Mutations in an antibody Fv directed at an archaeal DUF433 protein

A loop lysine, set between a tyrosine and a tryptophan, is the most distinctive residue of the binding site on this DUF433 domain-containing protein from Archaea. All structures and outcomes described here come from a structural model and remain unverified by experiment.

Target: MVLLPGYKWLEVVPGRRGGRPTVKGTRITVDDILEALANGWSVEEVADNYRIPIEAVYEALRYALETLRKVEVVAVESTS

Starting design: VH: QVQLQQPGAELVKPGASVKLSCKASGYTSTDYDFHWVKQRPGHGLEWIGEIDLADGQTNYNEKIQKKATLTADKSSSTAFMQLSSLTSEDSAVYYCARVHIYSNDQVWGAGTTVTVSS VL: DILLTQSPAILSVSPGERVSFSCRASQSILELLHWYQQRTNGSPRLLIKYAKKSVSGIPSRFSGSGSGTDFTLSINSVESEDIANYYCQQTWTITYTFGSGTKLEIK

A model of the two together, with the target as the first chain:
């Protein structure tokens, strides 16, 4: 089990959910949280239903944002 | 009806260490983080760090020189902060706060005034 | 690390006036911004959590707004007991930070 540097509530455990970040002590991934929010759940509803701190939900959002900022998207133009 | 008990004052010599206590009274659980905040006279609030009462995990303010070591005793519901290698810059009021992990309810101590003087 | 800039440093108002406190973050912190009151010789007291959510036991004259980088605490009718320093705090990153504070004075 490895806590991610800079994150209080997220960890990576080899073999858990394919090595994707999960909320500490759970199998709930950052992706699961993002999907619930995208489907219209409030932060409070996600926290309550998954039995995780509200801070963990926000930390998943921060992880996603920081990860996206590290990704460079190269536009590929097709000619026809 | 929970209160956090902190000693009112500590007088210490430069170069020494001091261990500050923060004891929760009343019924408590271990679903709490204890936070420590420094306030120099005439200055604002500075977050020092936190400790999870249940498992003892700590997070420290990475922007400041590490002077603090946080510990906790869950059987007595007491958090401790040891400050080391004290200088006049460490003279301040040190507050502890207990924050519920799920509800975010907070209880604050009255603060300990640490004076570093020869 | 995230810097929180509070302005102005001092607000002077008359009793019954509306007052607003500004807090600006150096980067987006979504709504993880909380407001505290500290009276002279007192401990900090949480007033507003998550930018705009009420806290039990806090008078309804206190309200918060904003998200992202710009946040406001408002008192819609200032009372003499509101004389205090007011601090914003962010909890978006693992290292929490407080703003520099705004002192409220009553004329």
């Amino acid at each position: 089990m490895v806590l991610l540097p800079g994150y209080k509530w997220l960890e990576v455990v080899p073999g858990r959910r394919g090595g994707r970040p999960t909320v500490k002590g759970t199998r709930i991934t950052v992706d699961d949280i993002l999907e619930a929010l995208a489907n219209g759940w409030s932060v409070e509803e996600v926290a309550d239903n998954y039995r995780i701190p509200i801070e963990a939900v926000y930390e998943a959002l921060r992880y996603a944002l920081e990860t996206l900022r590290k990704v460079e998207v190269v536009a590929v133009e097709s000619t026809s | 009806q929970v209160q956090l008990q902190q000693p009112g004052a500590e007088l210490v010599k430069p170069g020494a260490s001091v261990k500050l206590s923060c004891k929760a009274s009343g019924y408590t659980s271990t679903d709490y983080d204890f936070h420590w905040v420094k306030q120099r006279p005439g200055h604002g609030l500075e977050w020092i760090g936190e400790i999870d009462l249940a498992d003892g995990q700590t997070n420290y303010n990475e922007k400041i020189q590490k002077k603090a070591t946080l510990t906790a005793d869950k059987s007595s519901s007491t958090a401790f902060m040891q400050l080391s290698s004290l200088t006049s810059e460490d003279s301040a009021v040190y507050y502890c706060a207990r924050v519920h992990i799920y509800s975010n309810d907070q209880v604050w101590g009255a603060g300990t005034t640490v004076t570093v003087s020869s | 690390d995230i810097l929180l800039t509070q302005s102005p440093a001092i607000l002077s108002v008359s009793p019954g006036e509306r007052v607003s406190f500004s807090c600006r973050a150096s980067q987006s912190i979504l709504e993880l911004l909380h407001w505290y009151q500290q009276r002279t010789n007192g401990s900090p007291r949480l007033l507003i959590k998550y930018a705009k959510k009420s806290v039990s036991g806090i008078p309804s004259r206190f309200s918060g707004s904003g998200s992202g980088t710009d946040f406001t605490l408002s008192i819609n009718s200032v009372e003499s007991e509101d004389i205090a320093n007011y601090y914003c705090q962010q909890t978006w990153t693992i290292t929490y930070t407080f703003g520099s504070g705004t002192k409220l004075e009553i004329k």

Numbering is sequential along each chain. Binder residues are labelled heavy or light, and unlabelled residues belong to the target. The lysine, K8, initially forms salt bridges with heavy D33 and heavy E50. The heavy chain also reaches the loop residues W9, K24, I52 and P53, while the light chain meets E44, I54, Y58 and R62 on helices. Each step is compared with the reference, the best design up to that point.

Step 1. Introducing Q to R at heavy position 57, I to V at heavy 101 and N to G at heavy 104 is predicted to raise binding. In CDR-H2, heavy R57 gives up a hydrogen bond to K24 and places a positive charge near that lysine. In CDR-H3, heavy V101 keeps W9 but loses P53, and heavy 104 has no steady contact in either form. These contacts do not explain the gain. The triple mutant becomes the reference.

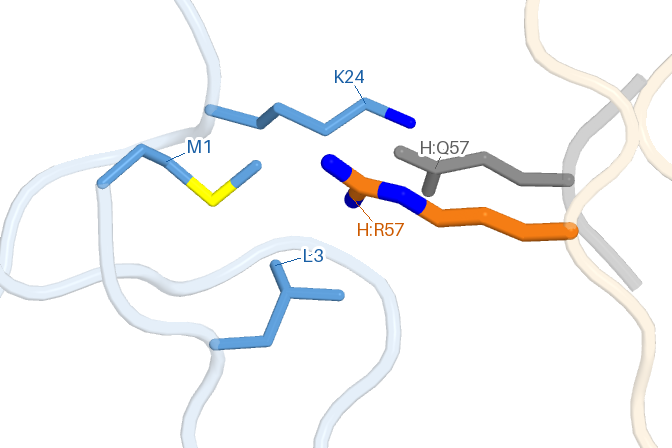
Q to R at heavy 57 near M1, L3 and K24, with the old side chain gray, the new one orange and target residues blue. Only one of the repeated predictions is pictured each time, with dashes for its possible hydrogen bonds; the text follows the consensus of the predictions, so the two can differ.

Step 2. Where V to I is made at heavy 101, predicted affinity is about the same. The extra carbon restores packing on P53 alongside W9, to no evident benefit. The earlier gain therefore probably comes from heavy 57, heavy 104 or both. The reference keeps valine.

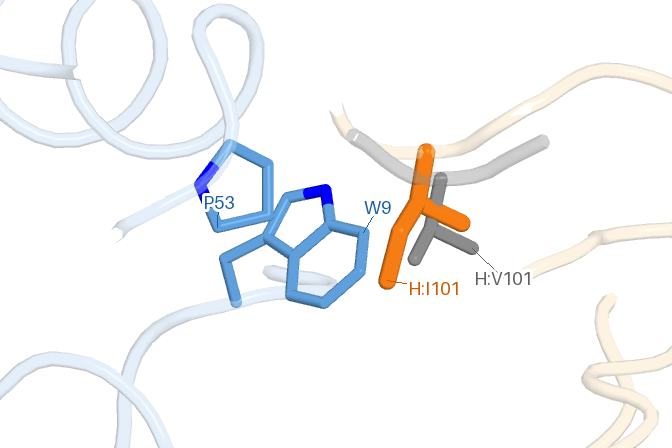
V to I at heavy 101, with W9 and P53.

Step 3. Y to H at heavy 102 leaves the modelled hold on the target looser. Both rings pack on I52 and P53, and the variant gains a hydrogen bond from heavy R57 to the K8 backbone. The smaller, more polar histidine probably covers this nonpolar patch less well, and tyrosine stays.

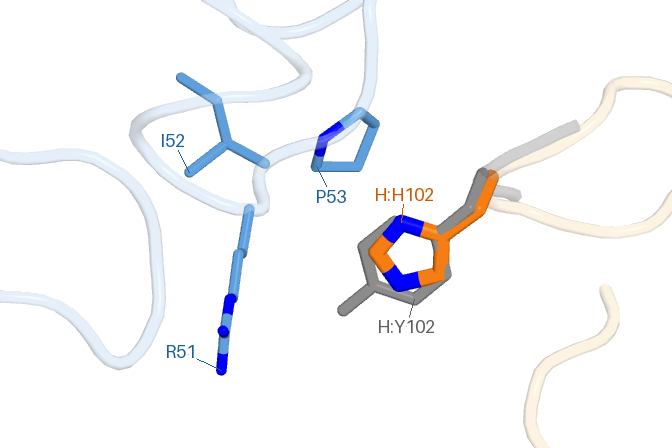
Y to H at heavy 102, with R51, I52 and P53.

Step 4. The model estimates that I to Y at light 94 diminishes binding. This CDR-L3 isoleucine packs on G6 in the reference, and tyrosine reaches Y7 as well. The added contact does not account for the loss, although a bulky ring may fit this loop poorly. Isoleucine is retained.

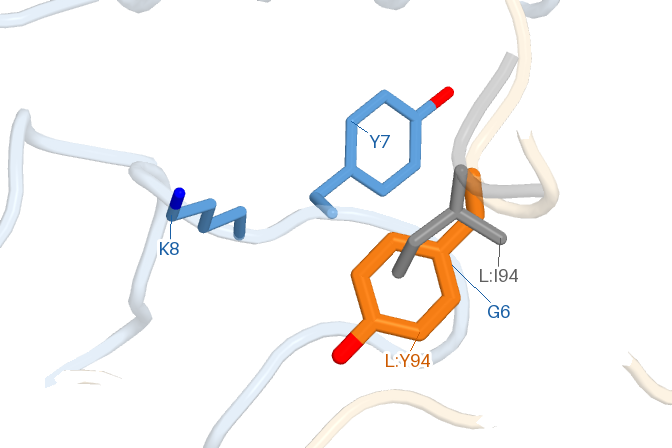
I to Y at light 94, with G6, Y7 and K8.

Step 5. As a variant of the reference, W to E at light 92 is a far weaker predicted binder. The tryptophan packs on R62 and hydrogen-bonds to it through the backbone, whereas the glutamate variant cannot be placed reliably on the target. An acid might seem a natural partner for arginine, but this pose apparently benefits more from a broad ring. The mutation is dropped.

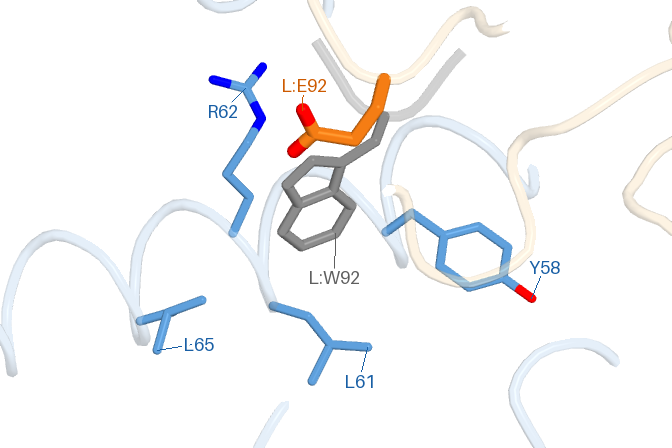
W to E at light 92, with Y58, L61, R62 and L65.

Step 6. Introducing R to N at heavy 57 with Y to S at light 96 is expected to lower binding sharply. Neither new residue makes a steady contact. The hydrogen bond from light Y96 to E55 disappears, as does a salt bridge from heavy D52 to K24. Relief of the like-charge pairing at K24 and new packing of light L30 on L61 do not compensate, and the reference stands.

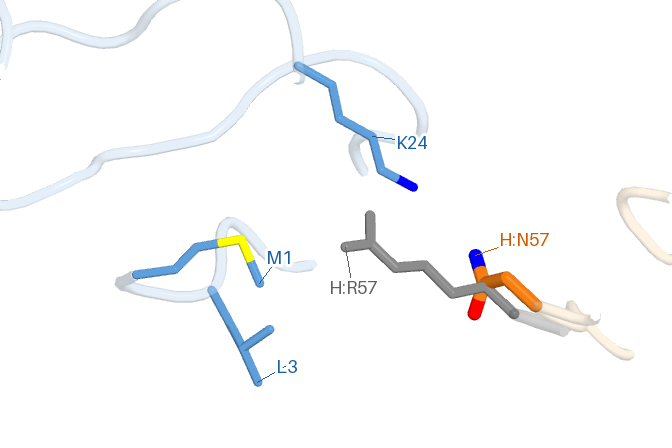
R to N at heavy 57, with M1, L3 and K24.

Step 7. Where Y to S at heavy 102 is combined with K to N at light 53, predicted affinity falls steeply. The mutations remove the ring on I52 and P53 and the CDR-L2 lysine that packs and forms a salt bridge with E44. The model finds no dependable binding arrangement, and the loss cannot be divided between them. Neither is kept.

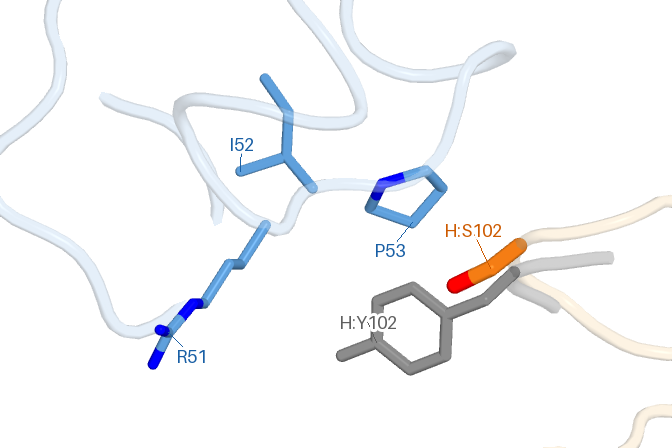
Y to S at heavy 102, with R51, I52 and P53.

Step 8. Y to S at light 96, on its own, leaves the computed hold looser. Serine appears too short to replace the tyrosine's hydrogen bond to E55, although light L30 again picks up L61. The loss is smaller than in step 6, which suggests that asparagine at heavy 57 carries a cost of its own. The reference is unchanged.

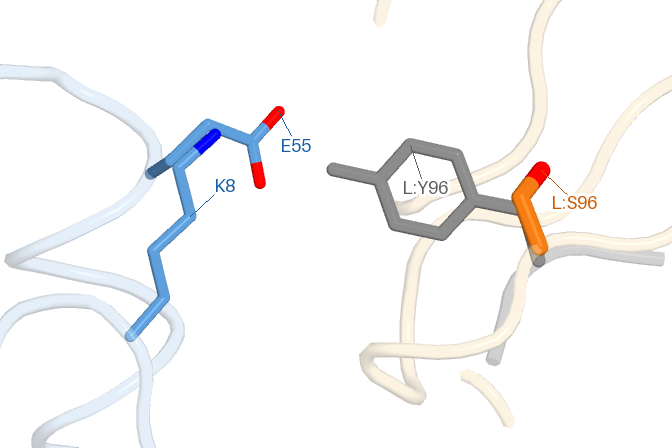
Y to S at light 96, with K8 and E55.

Step 9. The model estimates that K to H at light 53 with T to Q at light 93 weakens binding. Histidine offers E44 a hydrogen bond in place of packing and a salt bridge. Glutamine packs on R62, which threonine only grazes, and light L30 gains L61. Losing the charge pair is a plausible cause, since histidine is mostly neutral, but neither mutation is tested alone. Both are discarded.

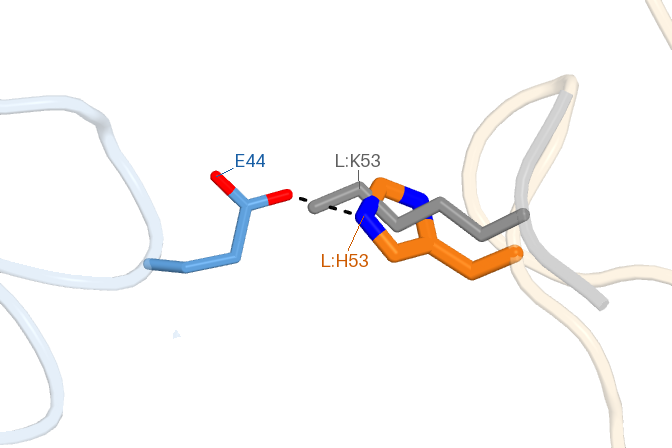
K to H at light 53, with E44.

Step 10. As a variant of the reference, V to W at heavy 101 with W to Q at light 92 is predicted to bind about equally well. The pose shifts, with heavy W101 packing on W9 and K24 and light Q92 free of steady contacts. Heavy Y102 trades P53 for R51, and light Y50 trades packing on Y58 for a hydrogen bond to E55, which light L32 now also touches. Heavy D55 loses its salt bridge to K24. The new contacts may offset the lost ones, so tryptophan at light 92 seems dispensable in this arrangement. The reference stands.

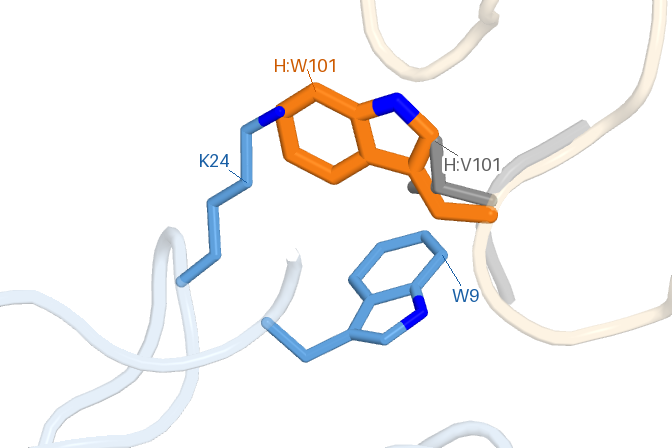
V to W at heavy 101, with W9 and K24, showing the old binder laid onto the new pose.

Step 11. Introducing R to Y at heavy 57 is predicted to reduce binding greatly. Tyrosine removes the like charge near K24 and packs on L3 and K8, both apparent advantages, so the contacts leave the result unexplained. Arginine is retained, having now fared better than tyrosine and, by inference, asparagine.

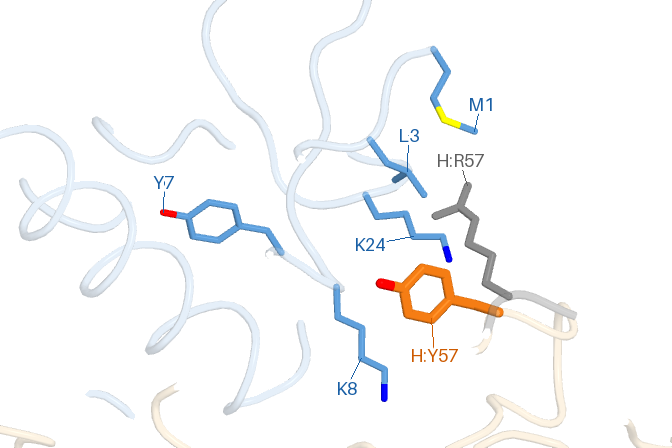
R to Y at heavy 57, with M1, L3, Y7, K8 and K24.

Step 12. Where D to S at heavy 33 accompanies T to Q at light 95, modelled affinity climbs. The CDR-H1 salt bridge to K8 is lost, and neither new residue touches the target steadily, but light Y96 gains a hydrogen bond to K8. With heavy E50 still present, the lysine may be as well served by a neutral partner as by another acid. The credit cannot be assigned to either mutation, and both enter the reference.

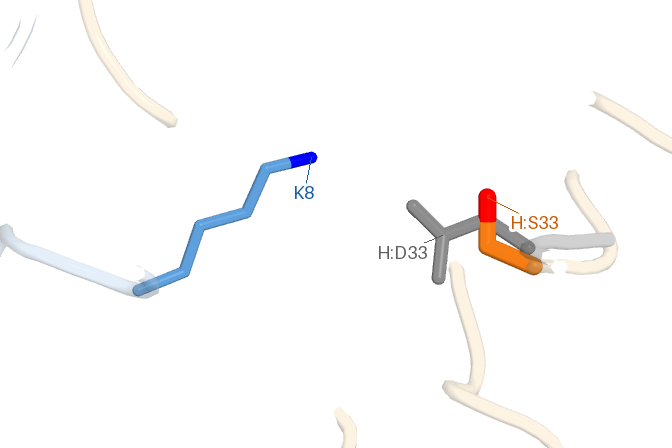
D to S at heavy 33, with K8.

Step 13. D to S at heavy 52 leaves the predicted hold much as it was. The aspartate's salt bridge to K24 disappears, and serine makes no steady contact. That charge pair seems to contribute little, perhaps because water competes for both partners. The reference keeps aspartate.

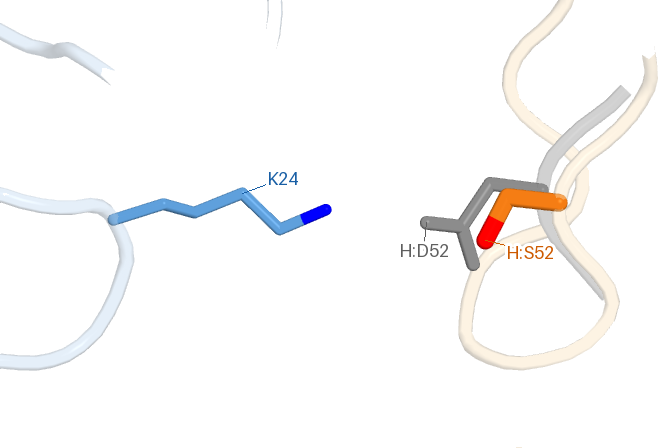
D to S at heavy 52, with K24.

Step 14. The model estimates that L to R at light 32 severely diminishes binding. This CDR-L1 leucine packs on Y58, and with arginine no credible placement emerges. Despite the nearby acids E55 and E59, a long, charged side chain probably cannot be accommodated against this helix. The mutation is rejected.

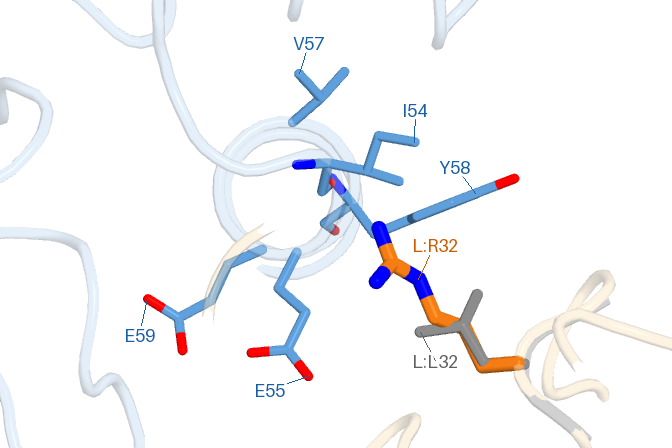
L to R at light 32, with I54, E55, V57, Y58 and E59, showing the variant laid onto the earlier design's pose.

Step 15. As a variant of the reference, E to F at heavy 50 is a weaker binder in the model. Phenylalanine still packs on K8 but cannot form the salt bridge, and light Y96 loses its hydrogen bonds to K8 and E55. A new bond from heavy R57 to the K8 backbone does not make up for this. The glutamate appears to support the polar network around the lysine, and it stays.

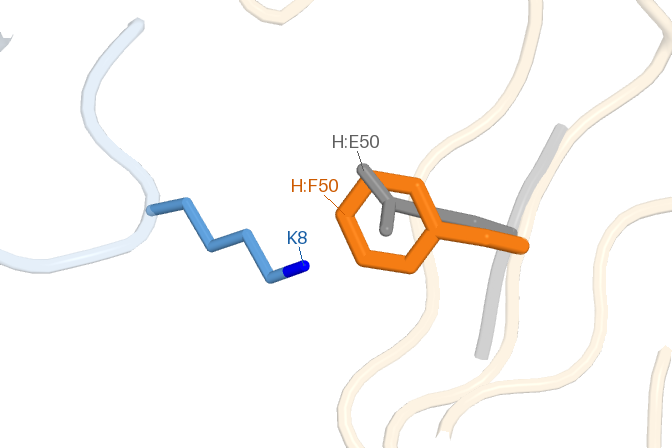
E to F at heavy 50, with K8.

Step 16. Introducing L to P at light 32 is predicted to strengthen binding. Proline keeps the packing on Y58, and light K53 gains packing on E44. Taken with step 14, this suggests a preference for a compact, nonpolar residue, and proline may also stiffen the loop. This variant becomes the reference.

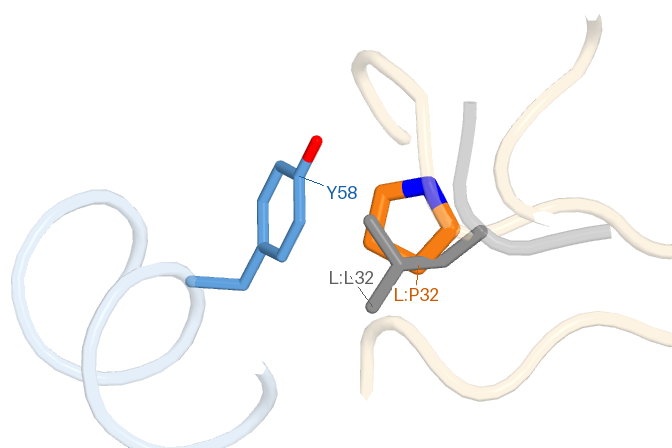
L to P at light 32, with Y58.

Step 17. Where D to N at heavy 52 is paired with W to G at light 92, computed affinity drops sharply. Heavy 52 only brushes W9 in either form. Light G92 keeps the backbone hydrogen bond to R62 but has no side chain to pack on it. Given the tolerance of heavy 52 in step 13, the missing ring is the likelier cause, although it is not isolated here. Neither mutation is kept.

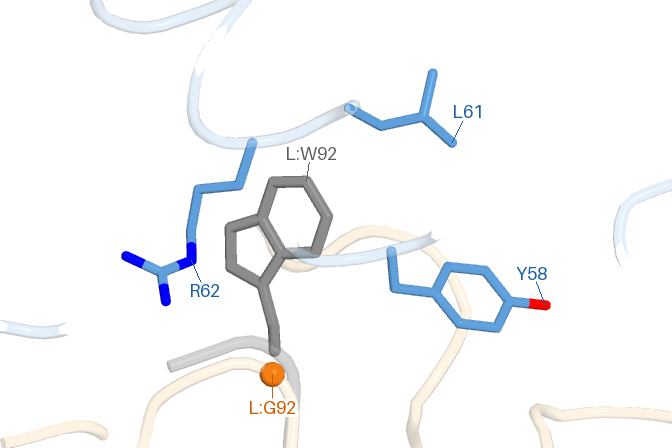
W to G at light 92, with Y58, L61 and R62.

The best design overall is that of step 16, which is predicted to bind far better than the start and has a confidently modelled interface. It carries heavy S33, R57, V101 and G104, with light P32 and Q95.

Final design: VH: QVQLQQPGAELVKPGASVKLSCKASGYTSTDYSFHWVKQRPGHGLEWIGEIDLADGRTNYNEKIQKKATLTADKSSSTAFMQLSSLTSEDSAVYYCARVHVYSGDQVWGAGTTVTVSS VL: DILLTQSPAILSVSPGERVSFSCRASQSILEPLHWYQQRTNGSPRLLIKYAKKSVSGIPSRFSGSGSGTDFTLSINSVESEDIANYYCQQTWTIQYTFGSGTKLEIK

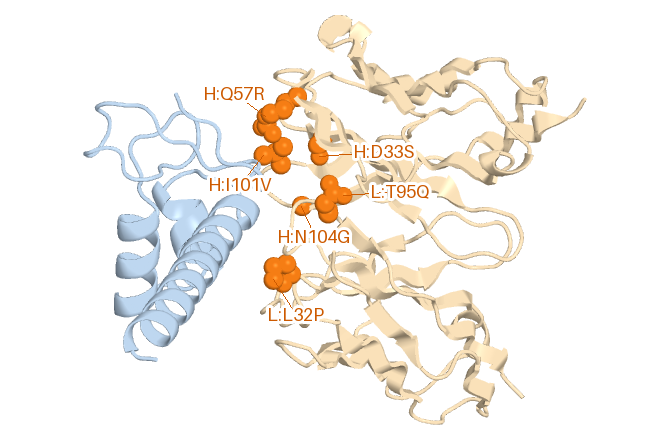
The final complex, with the target pale blue, the binder pale orange and side chains that differ from the start as orange spheres.

Against this target, the predictions favor an acid at heavy 50 for K8, with tyrosine at light 96 bonding to both K8 and E55. They favor nonpolar cover on the loops, from valine or isoleucine at heavy 101 on W9, tyrosine at heavy 102 on I52 and P53, and isoleucine at light 94 beside G6. On the helices, they favor proline at light 32 against Y58, tryptophan at light 92 against R62 in this pose, and probably lysine at light 53 for E44. Arginine is preferred at heavy 57 for reasons the contacts do not reveal, whereas the acids at heavy 33 and heavy 52 appear dispensable. The changes to avoid are arginine at light 32, glutamate or probably glycine at light 92, smaller polar residues at heavy 102 or light 96, and aromatic rings at heavy 50, heavy 57 or light 94, even where they add contacts.